Q: The target is a small CPxCG-related zinc finger protein: MSDHEELTTCEGCSKPIHNGDRYHRGGDVDLCEECAPDYLDLLVTPNSFTDADGGPLTAETAQAIFDEHIAAGGSAEDKMVSKP

The starting binder is a nanobody: QVQLQESGGGLVQAGGSLRLSCAASGGTSSIILVGWFRQAPGKEREFVAASNWDTGTAYYADSVRGRFTISRDNAKNTVYLEMNSLKPEDTAVYYCAATSGGRGSLRSPIFYDFWGQGTQVTVSS

This is the structural model for those sequences.
Amino acid sequence: MSDHEELTTCEGCSKPIHNGDRYHRGGDVDLCEECAPDYLDLLVTPNSFTDADGGPLTAETAQAIFDEHIAAGGSAEDKMVSKP
Amino acid sequence: QVQLQESGGGLVQAGGSLRLSCAASGGTSSIILVGWFRQAPGKEREFVAASNWDTGTAYYADSVRGRFTISRDNAKNTVYLEMNSLKPEDTAVYYCAATSGGRGSLRSPIFYDFWGQGTQVTVSS
């Protein structure tokens, strides 16, 4: 797919997300970087995130993900986004 | 369907304290997060604080951190916002909000599915 092609639509603001954009894929919803959660959202409300089995994320797992992000040099305010 | 009702607003002098209450009813077992927002005239609704319904883990806007405390009475399905060291810029209508499955940031109004009617807080100088 070209970088100009619309990949999906942000569930939060309805704006298009294009190929090559950083975005958050949370289960069956996609969120642009502006609407995406950050790592503080992860710690406060882990049960709004899903694990590999489709169930709500535990506080223990959320803390481990957060700690790994910090250890890798990230910050708590970073948006939880990636490139496709 | 979850219903929320705020109470405890009023007029208070700068430096004073108020405690707001948010009573939740209907379908409350589905709630995962409760928060407080505020809106001054002519301004957008602003995030104040939120708390995880199950664990009590809380997050505060920078403007209120250290002055406001969010808490929950497990037995009453009631969330409180204790406001101390109040300033005139805290004057607003305060809204309680809740979600059963929020998407995105808990600081965004879009995250929340259910809203109360609001309670007025006025802080005089």

How does it sit on the target?

A: Every structure and binding effect here is computed, not measured. Numbering is sequential along each chain, with no antibody scheme.

In CDR1, Ile32 rests against target Asn47 and Ser48. In CDR2, Asn52 hydrogen-bonds to target Asn47 and the Val44 backbone, while Thr57 and Tyr59 lie against target Val44 and Leu40, respectively. In CDR3, Arg103 touches target Val29, Ser105 and the Leu106 backbone hydrogen-bond to target Asp41, and Arg107 forms salt bridges with target Asp38 and Asp41. This is the initial working design.

Q: What does F111T in CDR3 do?

A: The modelled interface deteriorates. Phe111 only grazes target Thr45 and Ser48, but threonine makes no lasting contact, and binder Asn52 loses its hydrogen bond to target Asn47. The ring may help support the binding loops.

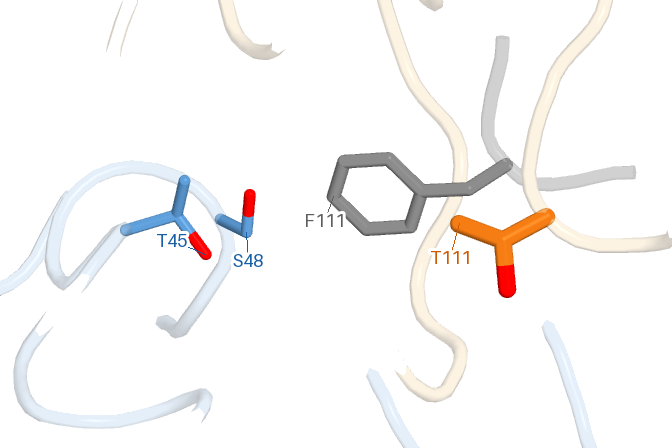
F111T beside target Thr45 and Ser48, with the old side chain gray, the new one orange and target residues blue. In every panel, a dashed line is a polar contact in that particular model; a bond that most other predictions lack is treated as absent in the text.

Q: And I32W/G104S?

A: The calculation strongly disfavors it and finds no reliable placement for the binder. Ile32 normally lies against target Asn47 and Ser48, and Gly104 skims the surface around target Cys35 and Pro37. Either larger residue might crowd the interface, but their effects cannot be separated.

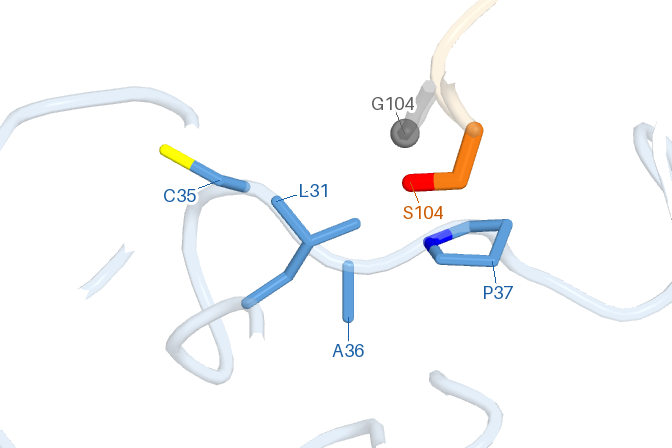
G104S laid onto the earlier design's pose, with target Leu31, Cys35, Ala36 and Pro37.

Q: How does I110R fare?

A: It is predicted to bind more tightly and becomes the working design. In CDR3, Ile110 hardly reaches target Gly12, whereas arginine lies against it and hydrogen-bonds to its backbone. A long hydrogen-bond donor plausibly suits a spot where glycine leaves the backbone accessible.

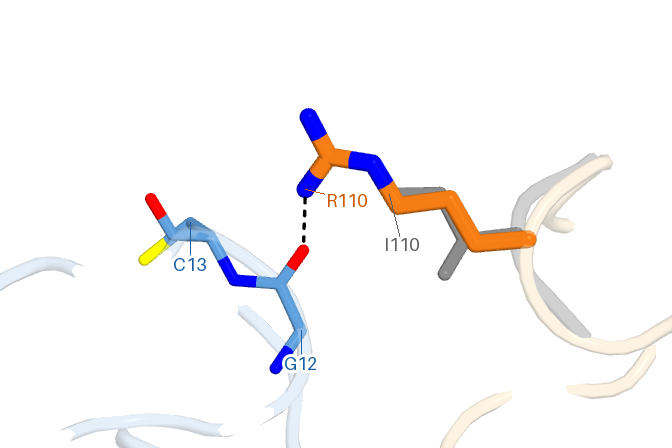
I110R with target Gly12 and Cys13.

Q: What about S105A?

A: Predicted binding is essentially unchanged, so serine stays. Its hydrogen bond to target Asp41 gives way to one between the alanine backbone and the backbone of target Cys35, suggesting that the hydroxyl is dispensable.

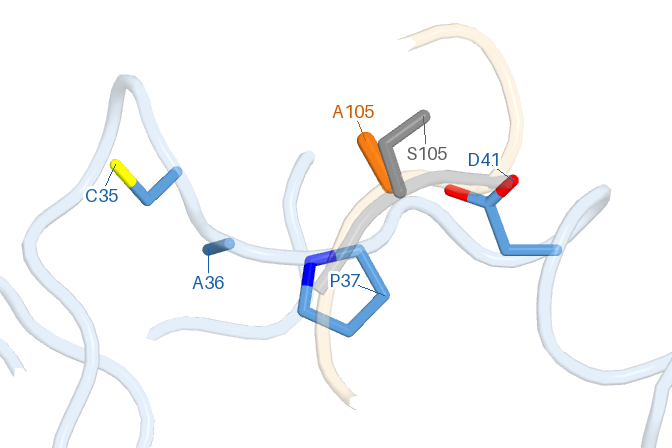
S105A with target Cys35, Ala36, Pro37 and Asp41.

Q: What happens with F111W?

A: This variant is predicted to bind more weakly. Tryptophan settles against target Gly12 and Leu31, whereas phenylalanine only brushes target Thr45 and Ser48. The added contact does not explain the decline.

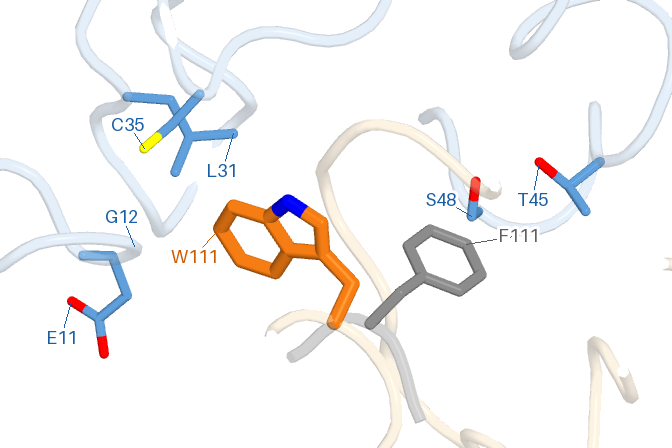
F111W with target Gly12, Leu31, Thr45 and Ser48.

Q: And L33Y, in CDR1?

A: The modelled interface deteriorates sharply. Leu33 lightly touches target Val44 and Thr45; tyrosine presses against target Thr45 and Asn47 and hydrogen-bonds to the latter's backbone. Binder Leu106 and Phe111 also gain contact with target Thr45. However, binder Asn52 loses its hydrogen bond to target Val44, binder Thr57 its packing there, and binder Leu106 its hydrogen bond to target Asp41. The larger ring probably shifts the binder off these anchors.

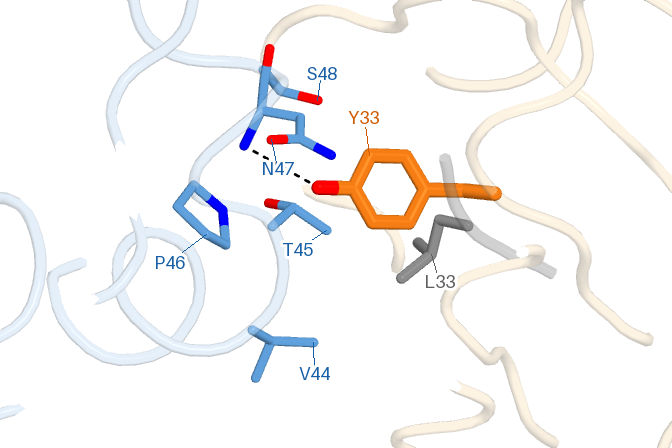
L33Y with target Val44, Thr45 and Asn47.

Q: What comes of G104Q/L106H?

A: Predicted binding is much weaker. Gln104 only skims target Pro37 and Asp41. His106 keeps the backbone hydrogen bond to target Asp41 and bonds through its side chain too, but lacks leucine's packing against target Val44. That nonpolar contact may matter, as may glycine's flexibility; neither substitution is isolated.

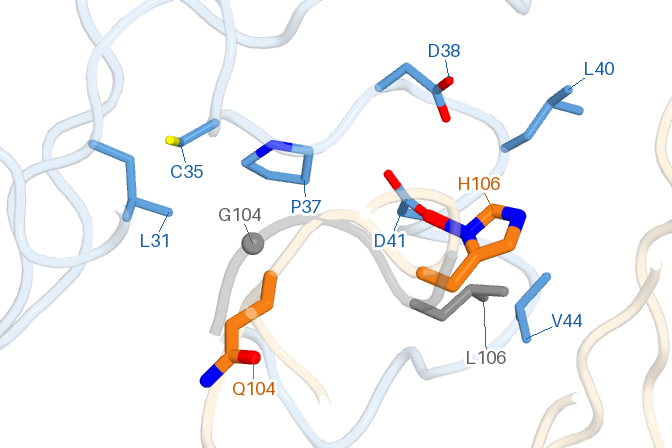
G104Q/L106H with target Pro37, Asp41 and Val44.

Q: How about I32V/R107E?

A: It is heavily disfavored by the calculation, and no dependable pose emerges. Glutamate replaces the arginine that pairs with target Asp38 and Asp41, so charge repulsion is a likely cause. Shortening Ile32 beside target Asn47 and Ser48 could also contribute.

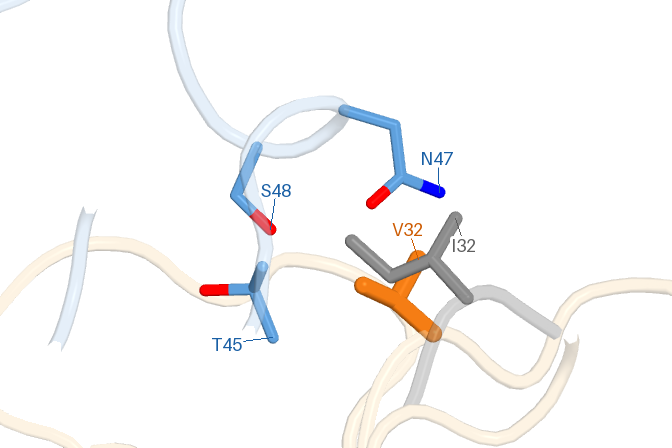
I32V with target Thr45, Asn47 and Ser48.

Q: What does L33A/R103I do?

A: The modelled interface improves, and both substitutions join I110R in the working design. Arg103, which at this stage pairs with target Asp28 and touches Val29, becomes an isoleucine nestled against target Gly26, Pro37, Ser48 and Phe49. Ala33, like leucine, makes little contact. Binder Ile32, Asn52 and Thr57 gain packing against target Thr45, Val44 and Leu43, respectively. The benefit could come from nonpolar contact at 103, extra room at 33, or both.

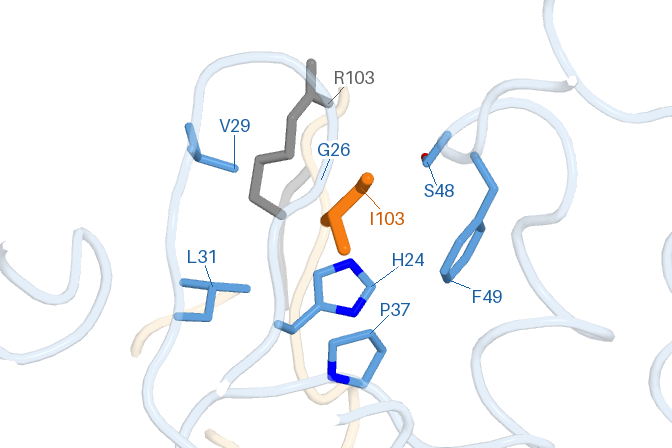
R103I with target Gly26, Val29, Pro37, Ser48 and Phe49.

Q: And S105R?

A: The calculation has no clear preference, so Ser105 remains. Serine now makes a backbone hydrogen bond with target Cys35. Arginine instead lies along target Cys35, Ala36 and Lys79 and forms a salt bridge with Asp38, an attraction that the lysine's positive charge may offset.

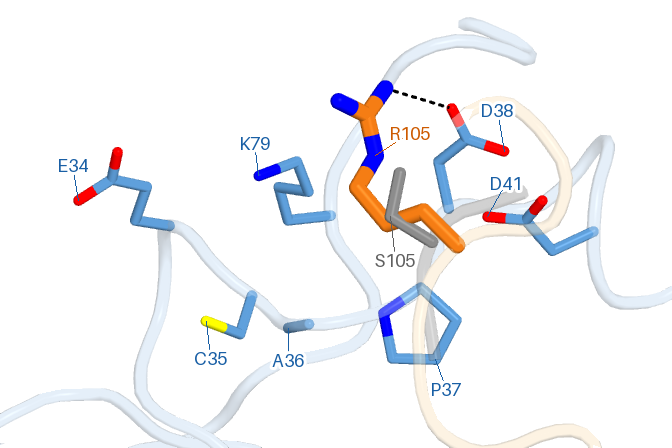
S105R with target Cys35, Ala36, Asp38 and Lys79.

Q: What about A58D, in CDR2?

A: Weaker binding is predicted. Alanine grazes target Val44, while aspartate has no stable partner, and the packing recently gained by binder Ile32, Asn52 and Thr57 disappears. CDR3 gains bonds to target Asp41, but these apparently do not compensate for a charge near a nonpolar patch.

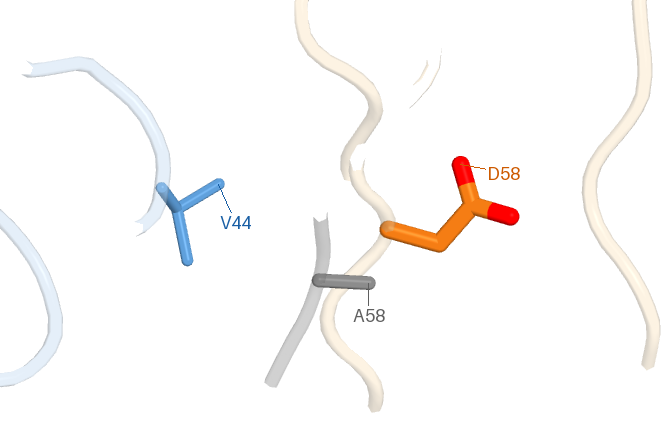
A58D with target Val44.

Q: How does I103T compare?

A: It comes out about level in the calculation, and isoleucine is kept. Threonine still rests against target Pro37 and Phe49, gives up Gly26 and hydrogen-bonds to the Ser48 backbone. The polar bond may make up for the reduced packing.

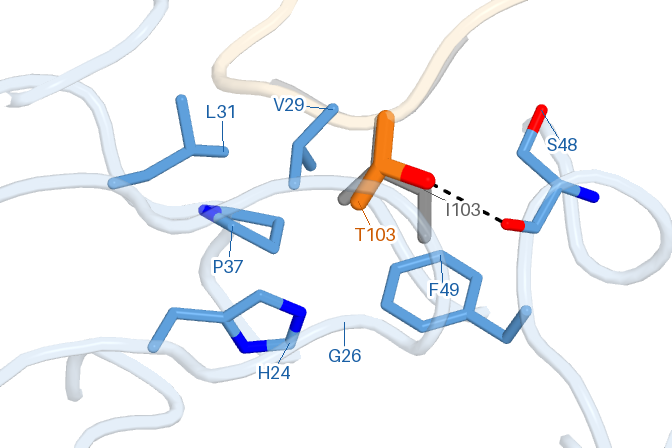
I103T with target Gly26, Pro37, Ser48 and Phe49.

Q: And T57A/Y59P?

A: The modelled interface deteriorates greatly. Thr57 lies against target Leu43 and Val44, while Tyr59 covers target Leu40, Asp41 and Val44 and hydrogen-bonds to Asp41. Their replacements reach only Val44, the alanine faintly. Uncovering this target helix is a plausible cause, and proline may also distort the binder's backbone.

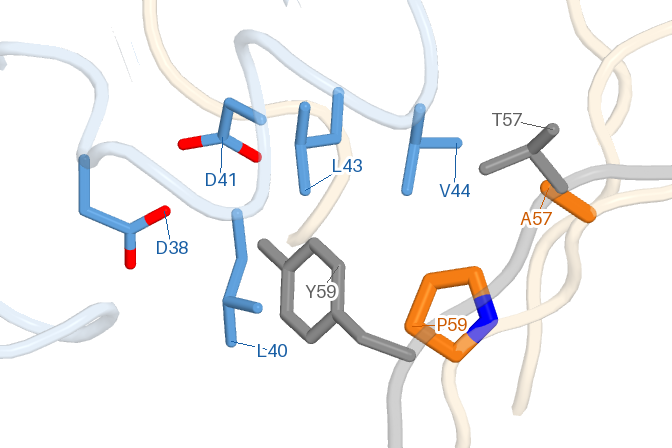
T57A/Y59P with target Leu40, Asp41, Leu43 and Val44.

Q: What happens with N52D?

A: It is predicted to bind far more weakly. Asn52 rests on target Val44 and hydrogen-bonds to its backbone; aspartate merely brushes the stretch from Val44 to Asn47. Binder Tyr59 also loses its hydrogen bond to target Asp41. Although similar in shape, aspartate's side chain cannot donate a hydrogen bond and brings negative charge to an acidic target, which likely explains the loss.

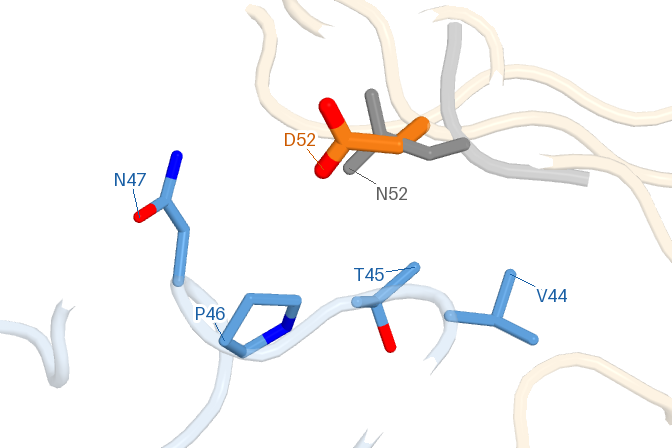
N52D with target Val44, Thr45, Pro46 and Asn47.

Q: What about S105D/R110F?

A: The calculation disfavors it severely and cannot place the binder with confidence. Ser105 normally bonds to the backbone of target Cys35, and Arg110 lies against target Gly12 and Cys13. Aspartate might be repelled by target Asp38 and Asp41, and phenylalanine might fit poorly, but this pair alone cannot show which matters.

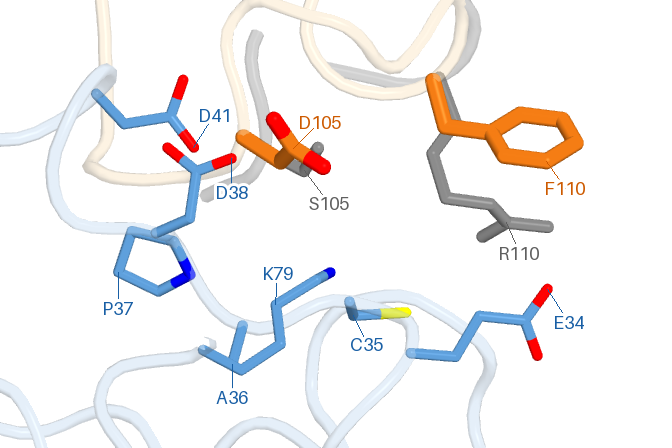
S105D/R110F laid onto the earlier design's pose, with target Cys35, Asp38, Asp41 and Lys79.

Q: How does Y59D/R107G fare?

A: Predicted binding falls steeply. Of tyrosine's partners, Asp59 retains only target Leu40, and Gly107 forfeits the salt bridge to target Asp38. Both substitutions remove contacts and make the binder more negative, so either could be responsible.

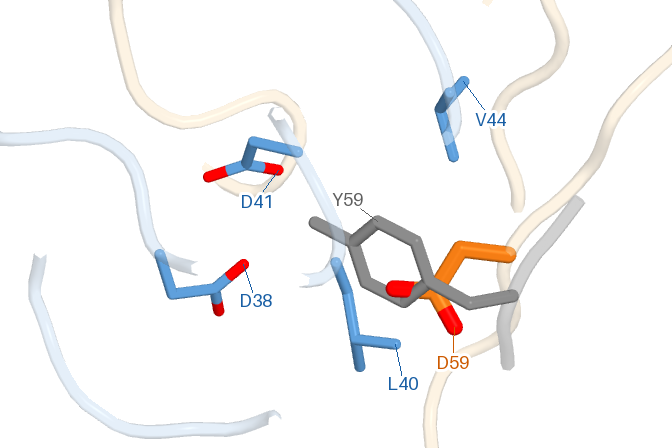
Y59D with target Asp38, Leu40, Asp41 and Val44.

Q: And R110F by itself?

A: The modelled interface is much poorer. Phenylalanine sits against target Cys13 and Cys35, leaving Gly12, and binder Arg107 comes close to the like-charged target Lys79. Binder Ile32, Thr57 and Ile103 lose some packing too. R110F is thus damaging even without S105D, perhaps because a rigid ring cannot follow the target loop as arginine does.

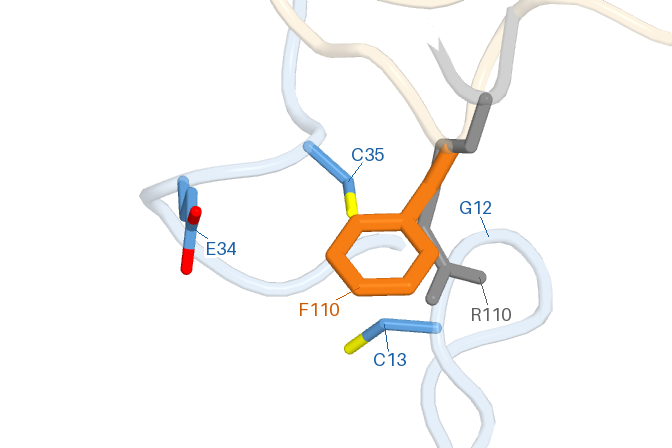
R110F with target Gly12, Cys13, Glu34 and Cys35.

Q: What does G101S, in CDR3, do?

A: The calculation favors it, and it enters the working design. Gly101 has no persistent contact, but the Ser101 backbone hydrogen-bonds to target Ser48, and the neighboring Gly102 backbone bonds to target Thr45. This comes even as binder Ile103 leaves target Pro37, Ser48 and Phe49. Since the new bonds use the binder's backbone, replacing glycine may help by steadying the loop.

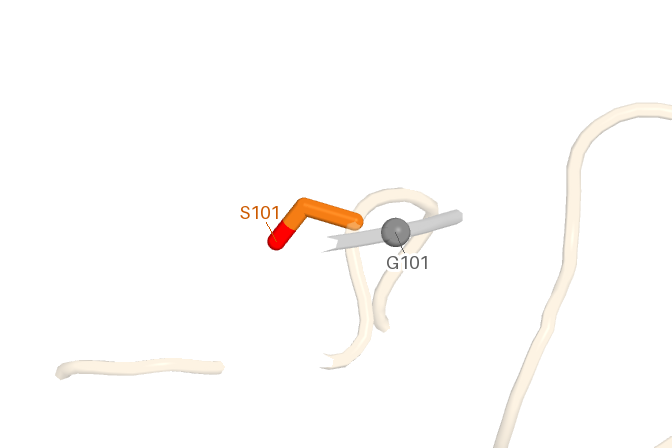
Close-up of G101S in the binder.

Q: And S101Y?

A: Predicted binding hardly moves, so serine stays. Tyrosine keeps the backbone hydrogen bond to target Ser48, though binder Gly102 loses its bond to target Thr45. This fits the idea that backbone shape matters more here than side-chain identity.

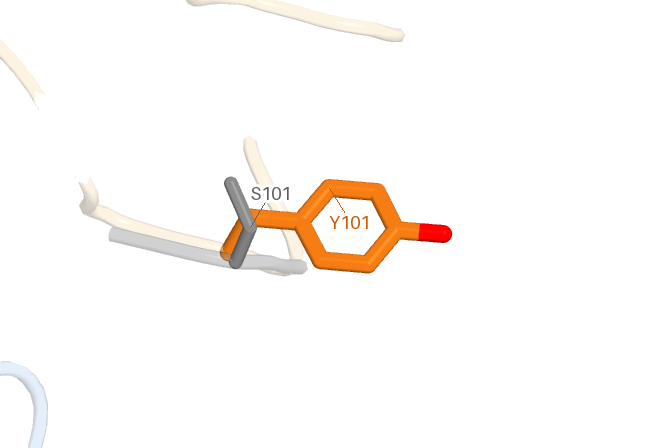
Close-up of S101Y in the binder.

Q: Which design is best overall?

A: The one carrying L33A/G101S/R103I/I110R, which has a confidently modelled interface and is predicted to bind far more tightly than the start: QVQLQESGGGLVQAGGSLRLSCAASGGTSSIIAVGWFRQAPGKEREFVAASNWDTGTAYYADSVRGRFTISRDNAKNTVYLEMNSLKPEDTAVYYCAATSSGIGSLRSPRFYDFWGQGTQVTVSS

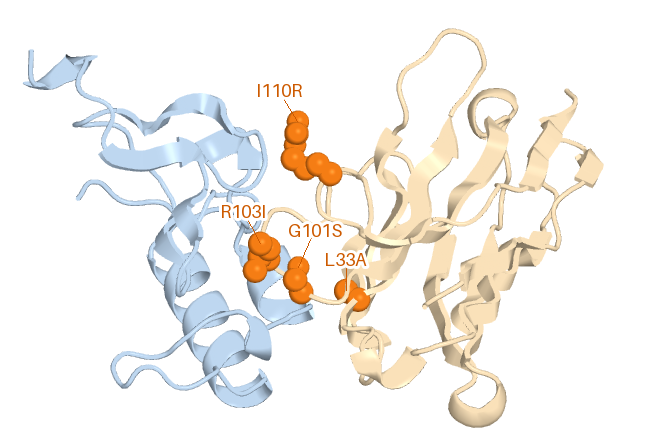
The whole final complex, with the target pale blue, the binder pale orange and the side chains of L33A/G101S/R103I/I110R as orange spheres.

Q: What does this target want from a binder?

A: The predictions favor covering the target surface from Leu40 to Val44 with the binder's Thr57, aromatic Tyr59 and nonpolar Leu106, with a neutral hydrogen-bond donor, Asn52, at the backbone of target Val44. They favor a positive Arg107 opposite target Asp38, and a long, flexible Arg110 against target Gly12 and Cys13. Beside it, binder Phe111 ends up against target Gly12, Leu31 and Cys35, and is preferred to threonine or tryptophan in the earlier designs.

There is more latitude at other binder positions: serine or tyrosine at 101 supports a backbone bond to target Ser48, isoleucine or threonine serves at 103 alongside a small Ala33, and 105 accepts serine, alanine or arginine.

The predictions argue against aspartate at binder positions 52 and 58, tyrosine at 33 and phenylalanine at 110. Acidic residues at 59, 105 and 107 and replacements for Gly104 also look risky, though that evidence comes only from paired substitutions. Extra contact is not enough in itself, particularly when it costs the binder its hold on target Asp41 and Val44.